# Substitutions in a minibinder against a TonB-dependent receptor

## The starting design

The starting design is a 69-residue minibinder that lays a strand and two helices against a TonB-dependent receptor domain-containing protein from Pseudomonadota. All structures and changes in binding here are predictions, not measurements.

Target sequence, possibly one domain of the protein: NDLSPELTKQKEIGVKSDWLDDRLSTTLAIYELELYNRRTSDPNNPTITLLSGLQRSRGIELTAAGRITGNWYMRGGVGLQDATIDKDNNGREGKRINNVAKHNGSLFLTWKPEMGWYAETGLTLVGDRYADNRNTSVLPGYGRWDALAGFRQKDCDLRAALNNISDKTYYESATSAF

Starting binder: MNYIYLVEKEYEDKNGEIFEKGAAPLSDKEEEEFKKDFKKIIEVLKEYAKENGDTLILKALEELEKLLN

The two are predicted to dock like this:
Amino acid sequence: NDLSPELTKQKEIGVKSDWLDDRLSTTLAIYELELYNRRTSDPNNPTITLLSGLQRSRGIELTAAGRITGNWYMRGGVGLQDATIDKDNNGREGKRINNVAKHNGSLFLTWKPEMGWYAETGLTLVGDRYADNRNTSVLPGYGRWDALAGFRQKDCDLRAALNNISDKTYYESATSAF
Amino acid sequence: MNYIYLVEKEYEDKNGEIFEKGAAPLSDKEEEEFKKDFKKIIEVLKEYAKENGDTLILKALEELEKLLN
């Protein structure tokens, strides 16, 4: 741990808006994230570590959360991101960063009175991603449907949840050792 | 209520610890340079959205670009 730290620089511009008498909040944002001073090998002497690696992610994201009407609430977001390895001494320049999809999104809808029965359901969608930083294996995209229901009284709260209701098999991530 | 924001942050990962550096309010000159940099980022994202056929996202990028003028 004798090396200078790896650094992350984030730039973002966006618009925050409130709707429905401040019950629903949205954010539309564009961002750039740079991860620099990444450790990489010296191409002339592999026993020497250099701080010349660079990874970059650029994207746009729309998110929303709040109460739509009555006892109905929503939360969700959608995004598009372009994530790449921009500088690397191990032959990965120009490759896409592993485990980052181009598109993703989620939407959850909750019905929740102050007391009694309540329920939530939601959908998460993630696009294809590379498993590795050499872009040799693809994790297929997936969708996941989740739901829960519960019953709330003054002194107790009982809950039951169903995850991945469509019962589809998917991979969440893989390591770059692959 | 609607408002426009600009954020620049830097994080340091040293020995597994992450440190956030806060930013002071931008001067007029710093703000202009920030907007100039972001117009370049928006152009990159527009090309990426076109390659992917993302017409709604392209429209959103065009609207956000107007905020930098």

The binder's strand runs antiparallel to a target strand, extending the sheet through backbone hydrogen bonds from target Glu6 to Asp18. Binder Tyr5 adds a side-chain hydrogen bond to target Glu12, while binder Glu8 and Asp37 form salt bridges with target Lys9 and Lys11, respectively.

The helices cover the sheet's face. Binder Phe38 and Ile42 in the first helix, with Ile57, Leu61, Leu64 and Leu68 in the second, meet a hydrophobic surface formed by target Ile13, Leu28, Ile30, Ile60 and Leu80. Each variant is made from and compared with the working design, the best so far.

## Met1→Glu

Met1→Glu is predicted to leave binding about the same and is not kept. Either residue makes a backbone hydrogen bond with target Asp18. Glutamate brings a like charge near that aspartate, but any repulsion appears to cost little.

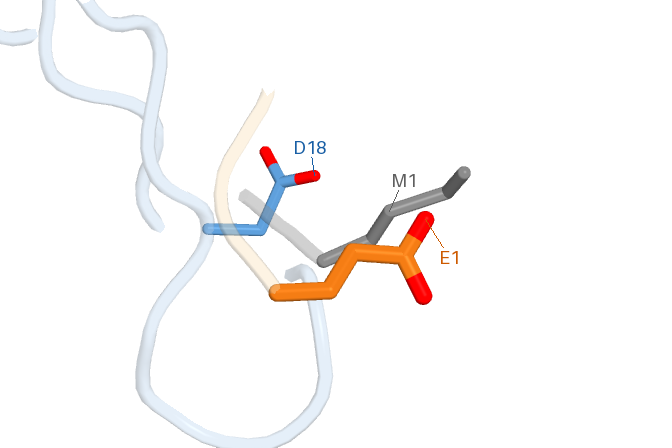
Met1→Glu beside target Asp18, with the old side chain gray, the new one orange and the target blue. Dashes in these pictures mark polar contacts in a single prediction; a bond that most other predictions lack is treated as absent in the text.

## Asp13→Phe/Ile42→Phe/Ala60→Arg

Asp13→Phe/Ile42→Phe/Ala60→Arg is expected to hurt and is dropped. Beforehand, binder Asp13 pairs with the backbone of target Glu6, Ile42 touches target Ile30, and Ala60 grazes target Leu28 and Ile60. The variant cannot be placed reliably, so its contacts are unknown. Extra bulk or charge near the hydrophobic surface may be responsible, but no substitution can be singled out.

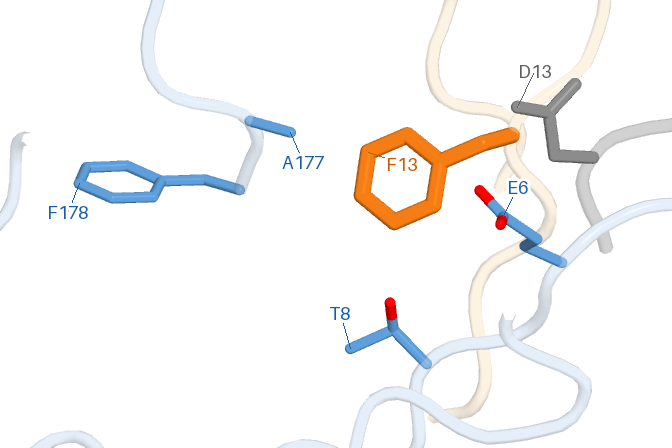
Asp13→Phe with target Glu6, Thr8, Ala177 and Phe178.

## Asp13→Arg

Predicted binding hardly changes with Asp13→Arg, so the starting design stays. The backbone hydrogen bond to target Glu6 survives the charge reversal, suggesting that side-chain charge matters little here.

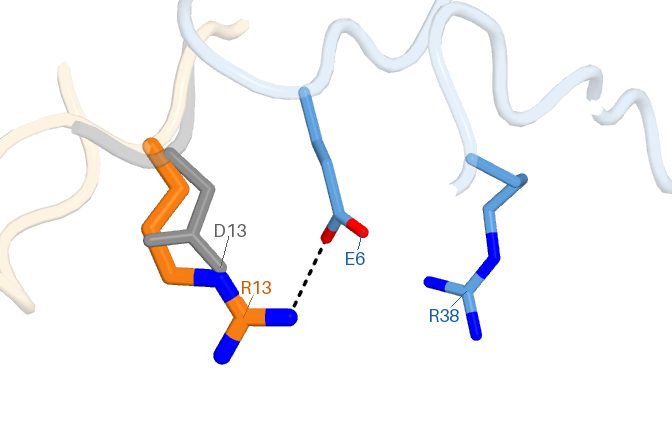
Asp13→Arg with target Glu6 and Arg38.

## Tyr3→Gln/Ile57→Met

Tyr3→Gln/Ile57→Met is predicted to boost binding and becomes the working design. Binder Gln3 keeps the backbone hydrogen bond to target Lys16 but loses tyrosine's packing against it. Binder Met57 retains isoleucine's contacts with target Ile60 and Leu80 and also reaches target Val78 and Gly79. Its longer, flexible chain plausibly fits this nonpolar surface better, although neither substitution is tested alone.

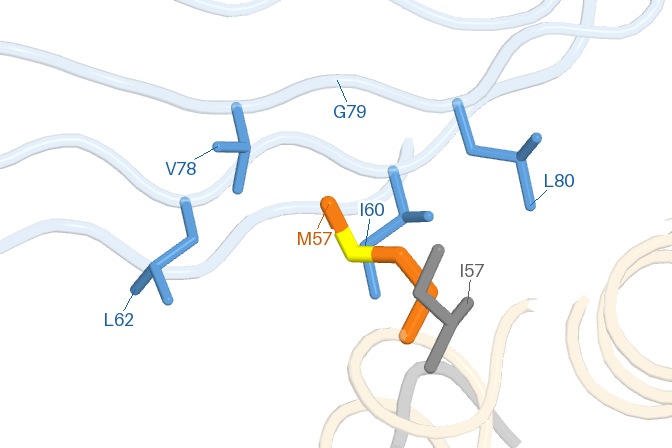
Ile57→Met with target Ile60, Leu62, Val78, Gly79 and Leu80.

## Asn2→Lys/Ala60→Leu/Leu64→Phe

Together, Asn2→Lys/Ala60→Leu/Leu64→Phe are expected to help, and all three are carried forward. Binder Lys2 stays against target Val15 but loses asparagine's hydrogen bond to target Ser17. Binder Leu60 touches target Leu28, as alanine does, and adds target Leu62.

In the preceding design, binder Leu64 meets only target Ile30, whereas the phenylalanine ring also spreads over target Ile13, Gly14, Val15 and Leu28. Glycine, lacking a side chain, can leave room for a ring on a sheet. Broader hydrophobic coverage is a likely explanation, though the credit belongs to the set.

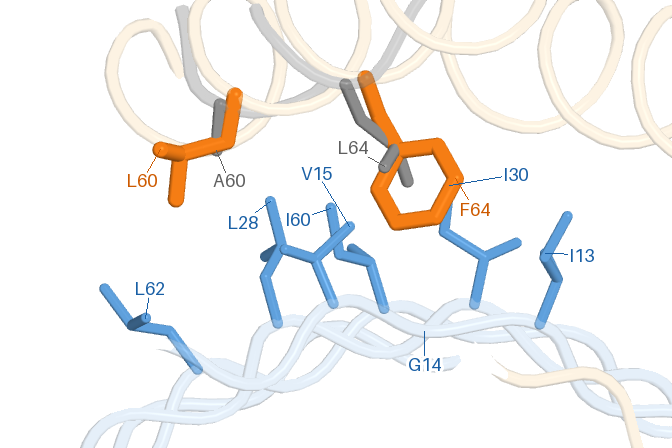
Leu64→Phe and Ala60→Leu with target Ile13, Gly14, Val15, Leu28, Ile30 and Leu62.

## Tyr5→Lys/Leu68→His

Tyr5→Lys/Leu68→His is predicted to diminish binding sharply and is rejected. Binder Tyr5 lies against target Glu12, Gly14, Lys16 and Thr27 and hydrogen-bonds to that glutamate. Lysine retains only the backbone bond to target Gly14, forming no salt bridge in compensation. Binder His68 still touches target Ile13, as leucine does. Losing the tyrosine's contacts seems the likelier cause, but histidine's greater polarity could contribute.

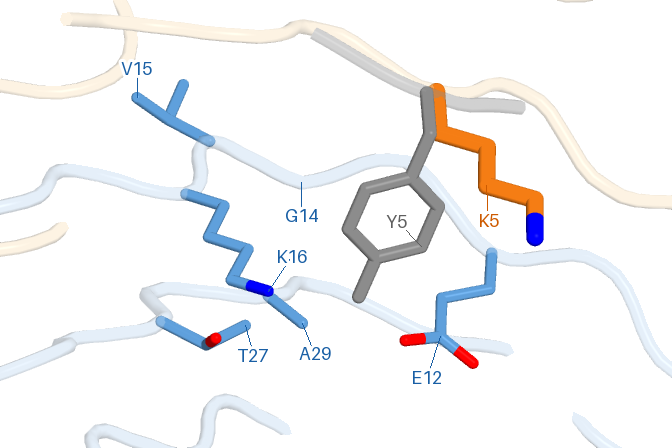
Tyr5→Lys with target Glu12, Gly14, Lys16 and Thr27.

## Val7→Met

Val7→Met is expected to make little difference and is set aside. Methionine preserves the backbone bond to target Glu12 and adds packing against target Gln10 and Glu12, while binder Tyr11 loses its hydrogen bond to that glutamine. These changes may cancel, or nonpolar contact with polar residues may simply be worth little.

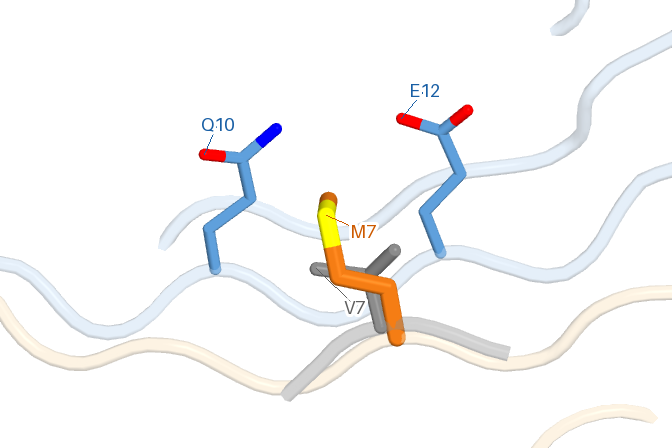
Val7→Met with target Gln10 and Glu12.

## Glu10→His

With Glu10→His, predicted binding stays roughly level, and glutamate is retained. Its hydrogen bond to target Tyr36 gives way to histidine's contact with target Lys9, and binder Glu8 loses its salt bridge to that lysine. These polar interactions appear replaceable, perhaps because water competes for them.

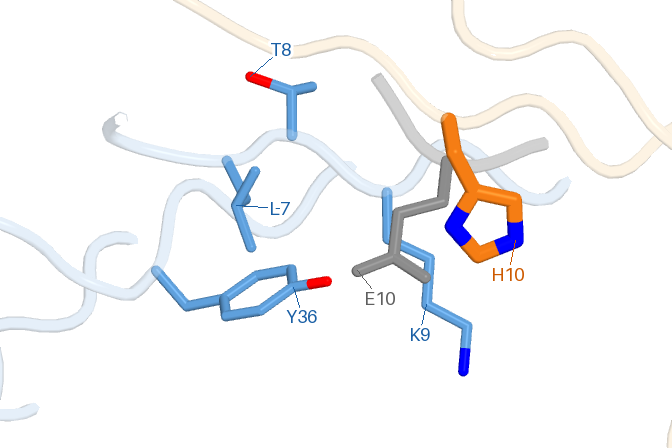
Glu10→His with target Leu7, Thr8, Lys9 and Tyr36.

## Tyr48→Trp/Leu60→Trp

Tyr48→Trp/Leu60→Trp is expected to hurt, so neither substitution is kept. Binder Trp48 gains a hydrogen bond to target Asp82 but gives up tyrosine's bonds to target Arg96 and the Gln81 backbone, along with contact with target Leu80. Binder Trp60 extends beyond target Leu28 and Leu62 to target Ile60, Val78 and Leu80. Wider contact need not mean better fit: the lost hydrogen bonds, or the difficulty of accommodating large rings, may outweigh it.

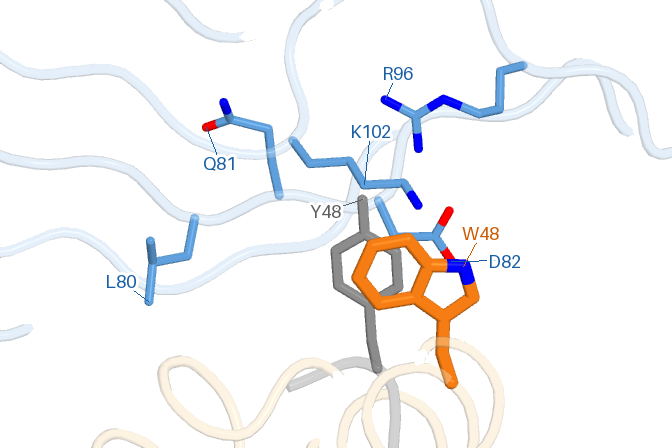
Tyr48→Trp with target Leu80, Gln81, Asp82, Arg96 and Lys102.

## Met1→Phe/Asp13→Val/Phe64→Ile

The variant Met1→Phe/Asp13→Val/Phe64→Ile is predicted to diminish binding and is discarded. Binder positions 1 and 13 keep their backbone hydrogen bonds. Binder Ile64 holds target Leu28 and Ile30 but no longer reaches target Ile13, Gly14 or Val15. That is the visible loss, yet with three substitutions together it is not established as the cause.

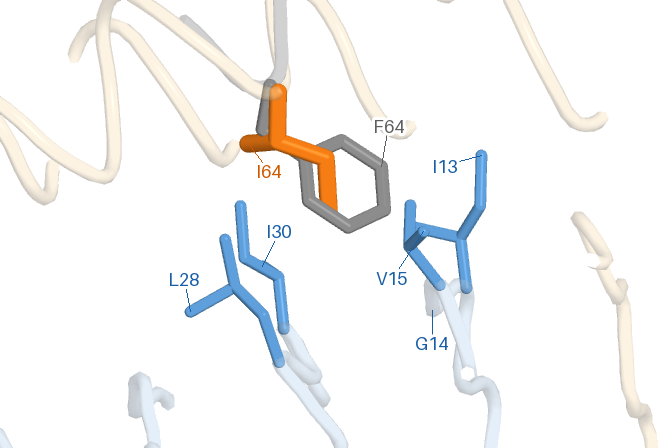
Phe64→Ile with target Ile13, Gly14, Val15, Leu28 and Ile30.

## Val44→Ala/Asp54→Thr/Phe64→Val

Val44→Ala/Asp54→Thr/Phe64→Val is expected to be about neutral, and the working design stands. Binder Ala44 still touches target Arg58, while Thr54 loses aspartate's contacts with target Leu80 and His103, including the hydrogen bond to the histidine.

Binder Val64 gives up the same contacts as Ile64, so losing the ring does not always weaken predicted binding. The accompanying substitutions may account for the difference, but the contacts do not explain it.

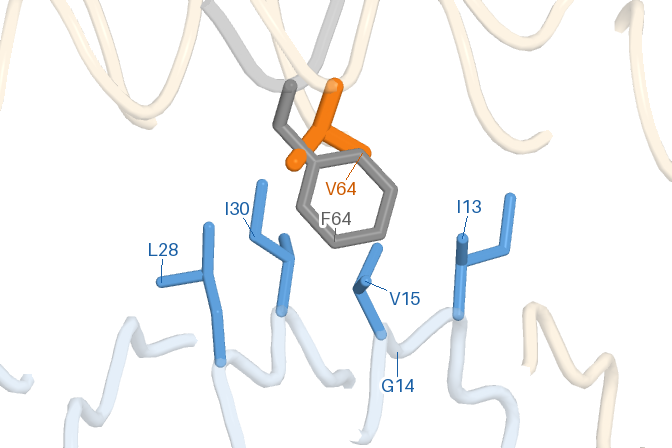
Phe64→Val with target Ile13, Gly14, Val15, Leu28 and Ile30.

## Phe64→Tyr

On its own, Phe64→Tyr is predicted to diminish binding greatly, and phenylalanine stays. Tyrosine touches the same target residues and even adds hydrogen bonds to the backbone of target Ile13 and Gly14. The only chemical difference is a hydroxyl. Burying it in this nonpolar site, beside the paired strands, probably costs more in lost hydration or crowding than those bonds repay.

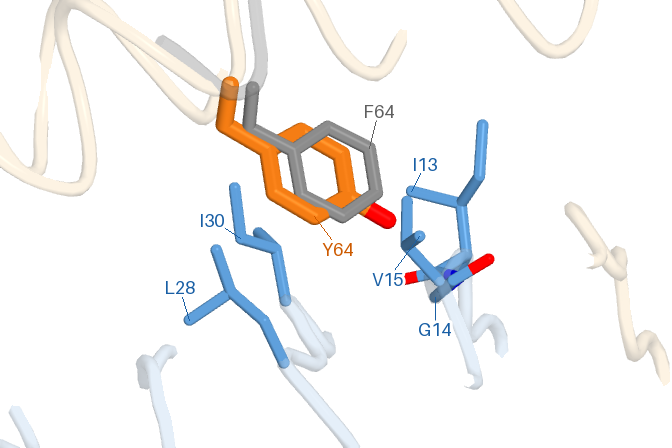
Phe64→Tyr with target Ile13, Gly14, Val15, Leu28 and Ile30.

## Asp13→Arg/Ile42→Asn

Little change in binding is expected from Asp13→Arg/Ile42→Asn, which is not adopted. Binder Arg13 again preserves the backbone bond to target Glu6. Binder Asn42 only brushes target Ile30, where isoleucine makes firm contact. Coverage of that residue by binder Phe38, Leu61 and Phe64 may make the loss tolerable.

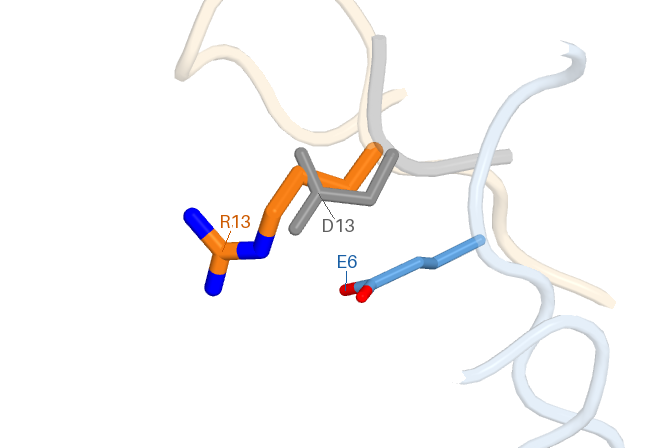
Asp13→Arg beside target Glu6.

## Leu56→Val

Leu56→Val leaves predicted binding essentially unchanged and is not carried forward. Leucine only skims target Val78, and the shorter valine makes no consistent target contact, so there is apparently little to lose.

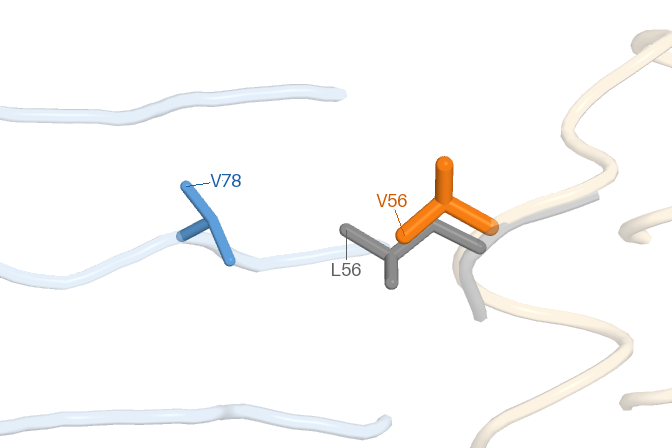
Leu56→Val with target Val78.

## Pro25→Asp

Pro25→Asp is expected to help and joins the working design. Neither residue makes a lasting contact with the target from this binder loop. Elsewhere, binder Lys9 gains packing against target Gln10, while binder Leu6 loses contact with target Ile13, and binder Tyr11 and Asp13 lose hydrogen bonds to target Gln10 and Glu6. These shifts do not explain the gain; an indirect effect of loop flexibility or charge is possible.

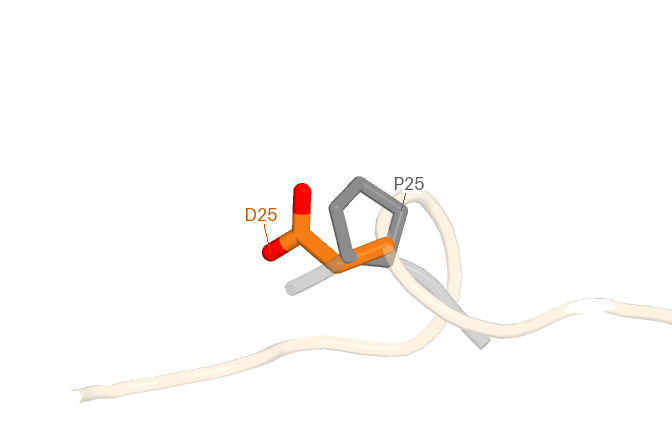
Pro25→Asp, with no target residue close enough to be drawn.

## The final design

The best design overall carries Asn2→Lys/Tyr3→Gln/Pro25→Asp/Ile57→Met/Ala60→Leu/Leu64→Phe. It is predicted to bind far better than the starting design, and its interface is modelled with confidence.

Final binder: MKQIYLVEKEYEDKNGEIFEKGAADLSDKEEEEFKKDFKKIIEVLKEYAKENGDTLMLKLLEEFEKLLN

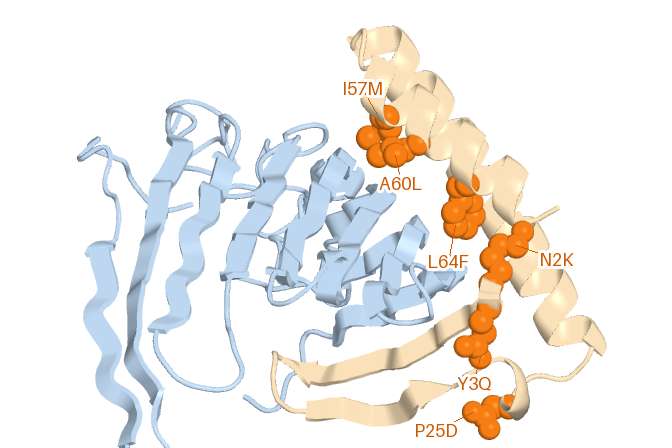
The final complex, with the target pale blue, the binder pale orange and side chains that differ from the start as orange spheres.

## What this target wants from a binder

The predictions favor a strand paired with the target's backbone from Thr8 to Asp18. Binder positions 1, 7, 10 and 13 each tolerate a different side chain, whereas position 5 appears to want tyrosine, with its ring over target Gly14 and a hydrogen bond to target Glu12.

On the sheet's face, they favor nonpolar side chains: binder Phe38 and Leu61 over target Ile30, Met57 against target Leu80, Leu60 against target Ile60, and Phe64 among target Ile13, Gly14, Leu28 and Ile30. Binder Tyr48 is worth retaining near target Asp82, and aspartate is preferred to proline at binder position 25.

The clearest thing to avoid is tyrosine's hydroxyl at binder position 64. The predictions also disfavor the binder combinations Lys5 with His68, Trp48 with Trp60, Phe13 with Phe42 and Arg60, and Phe1 with Val13 and Ile64.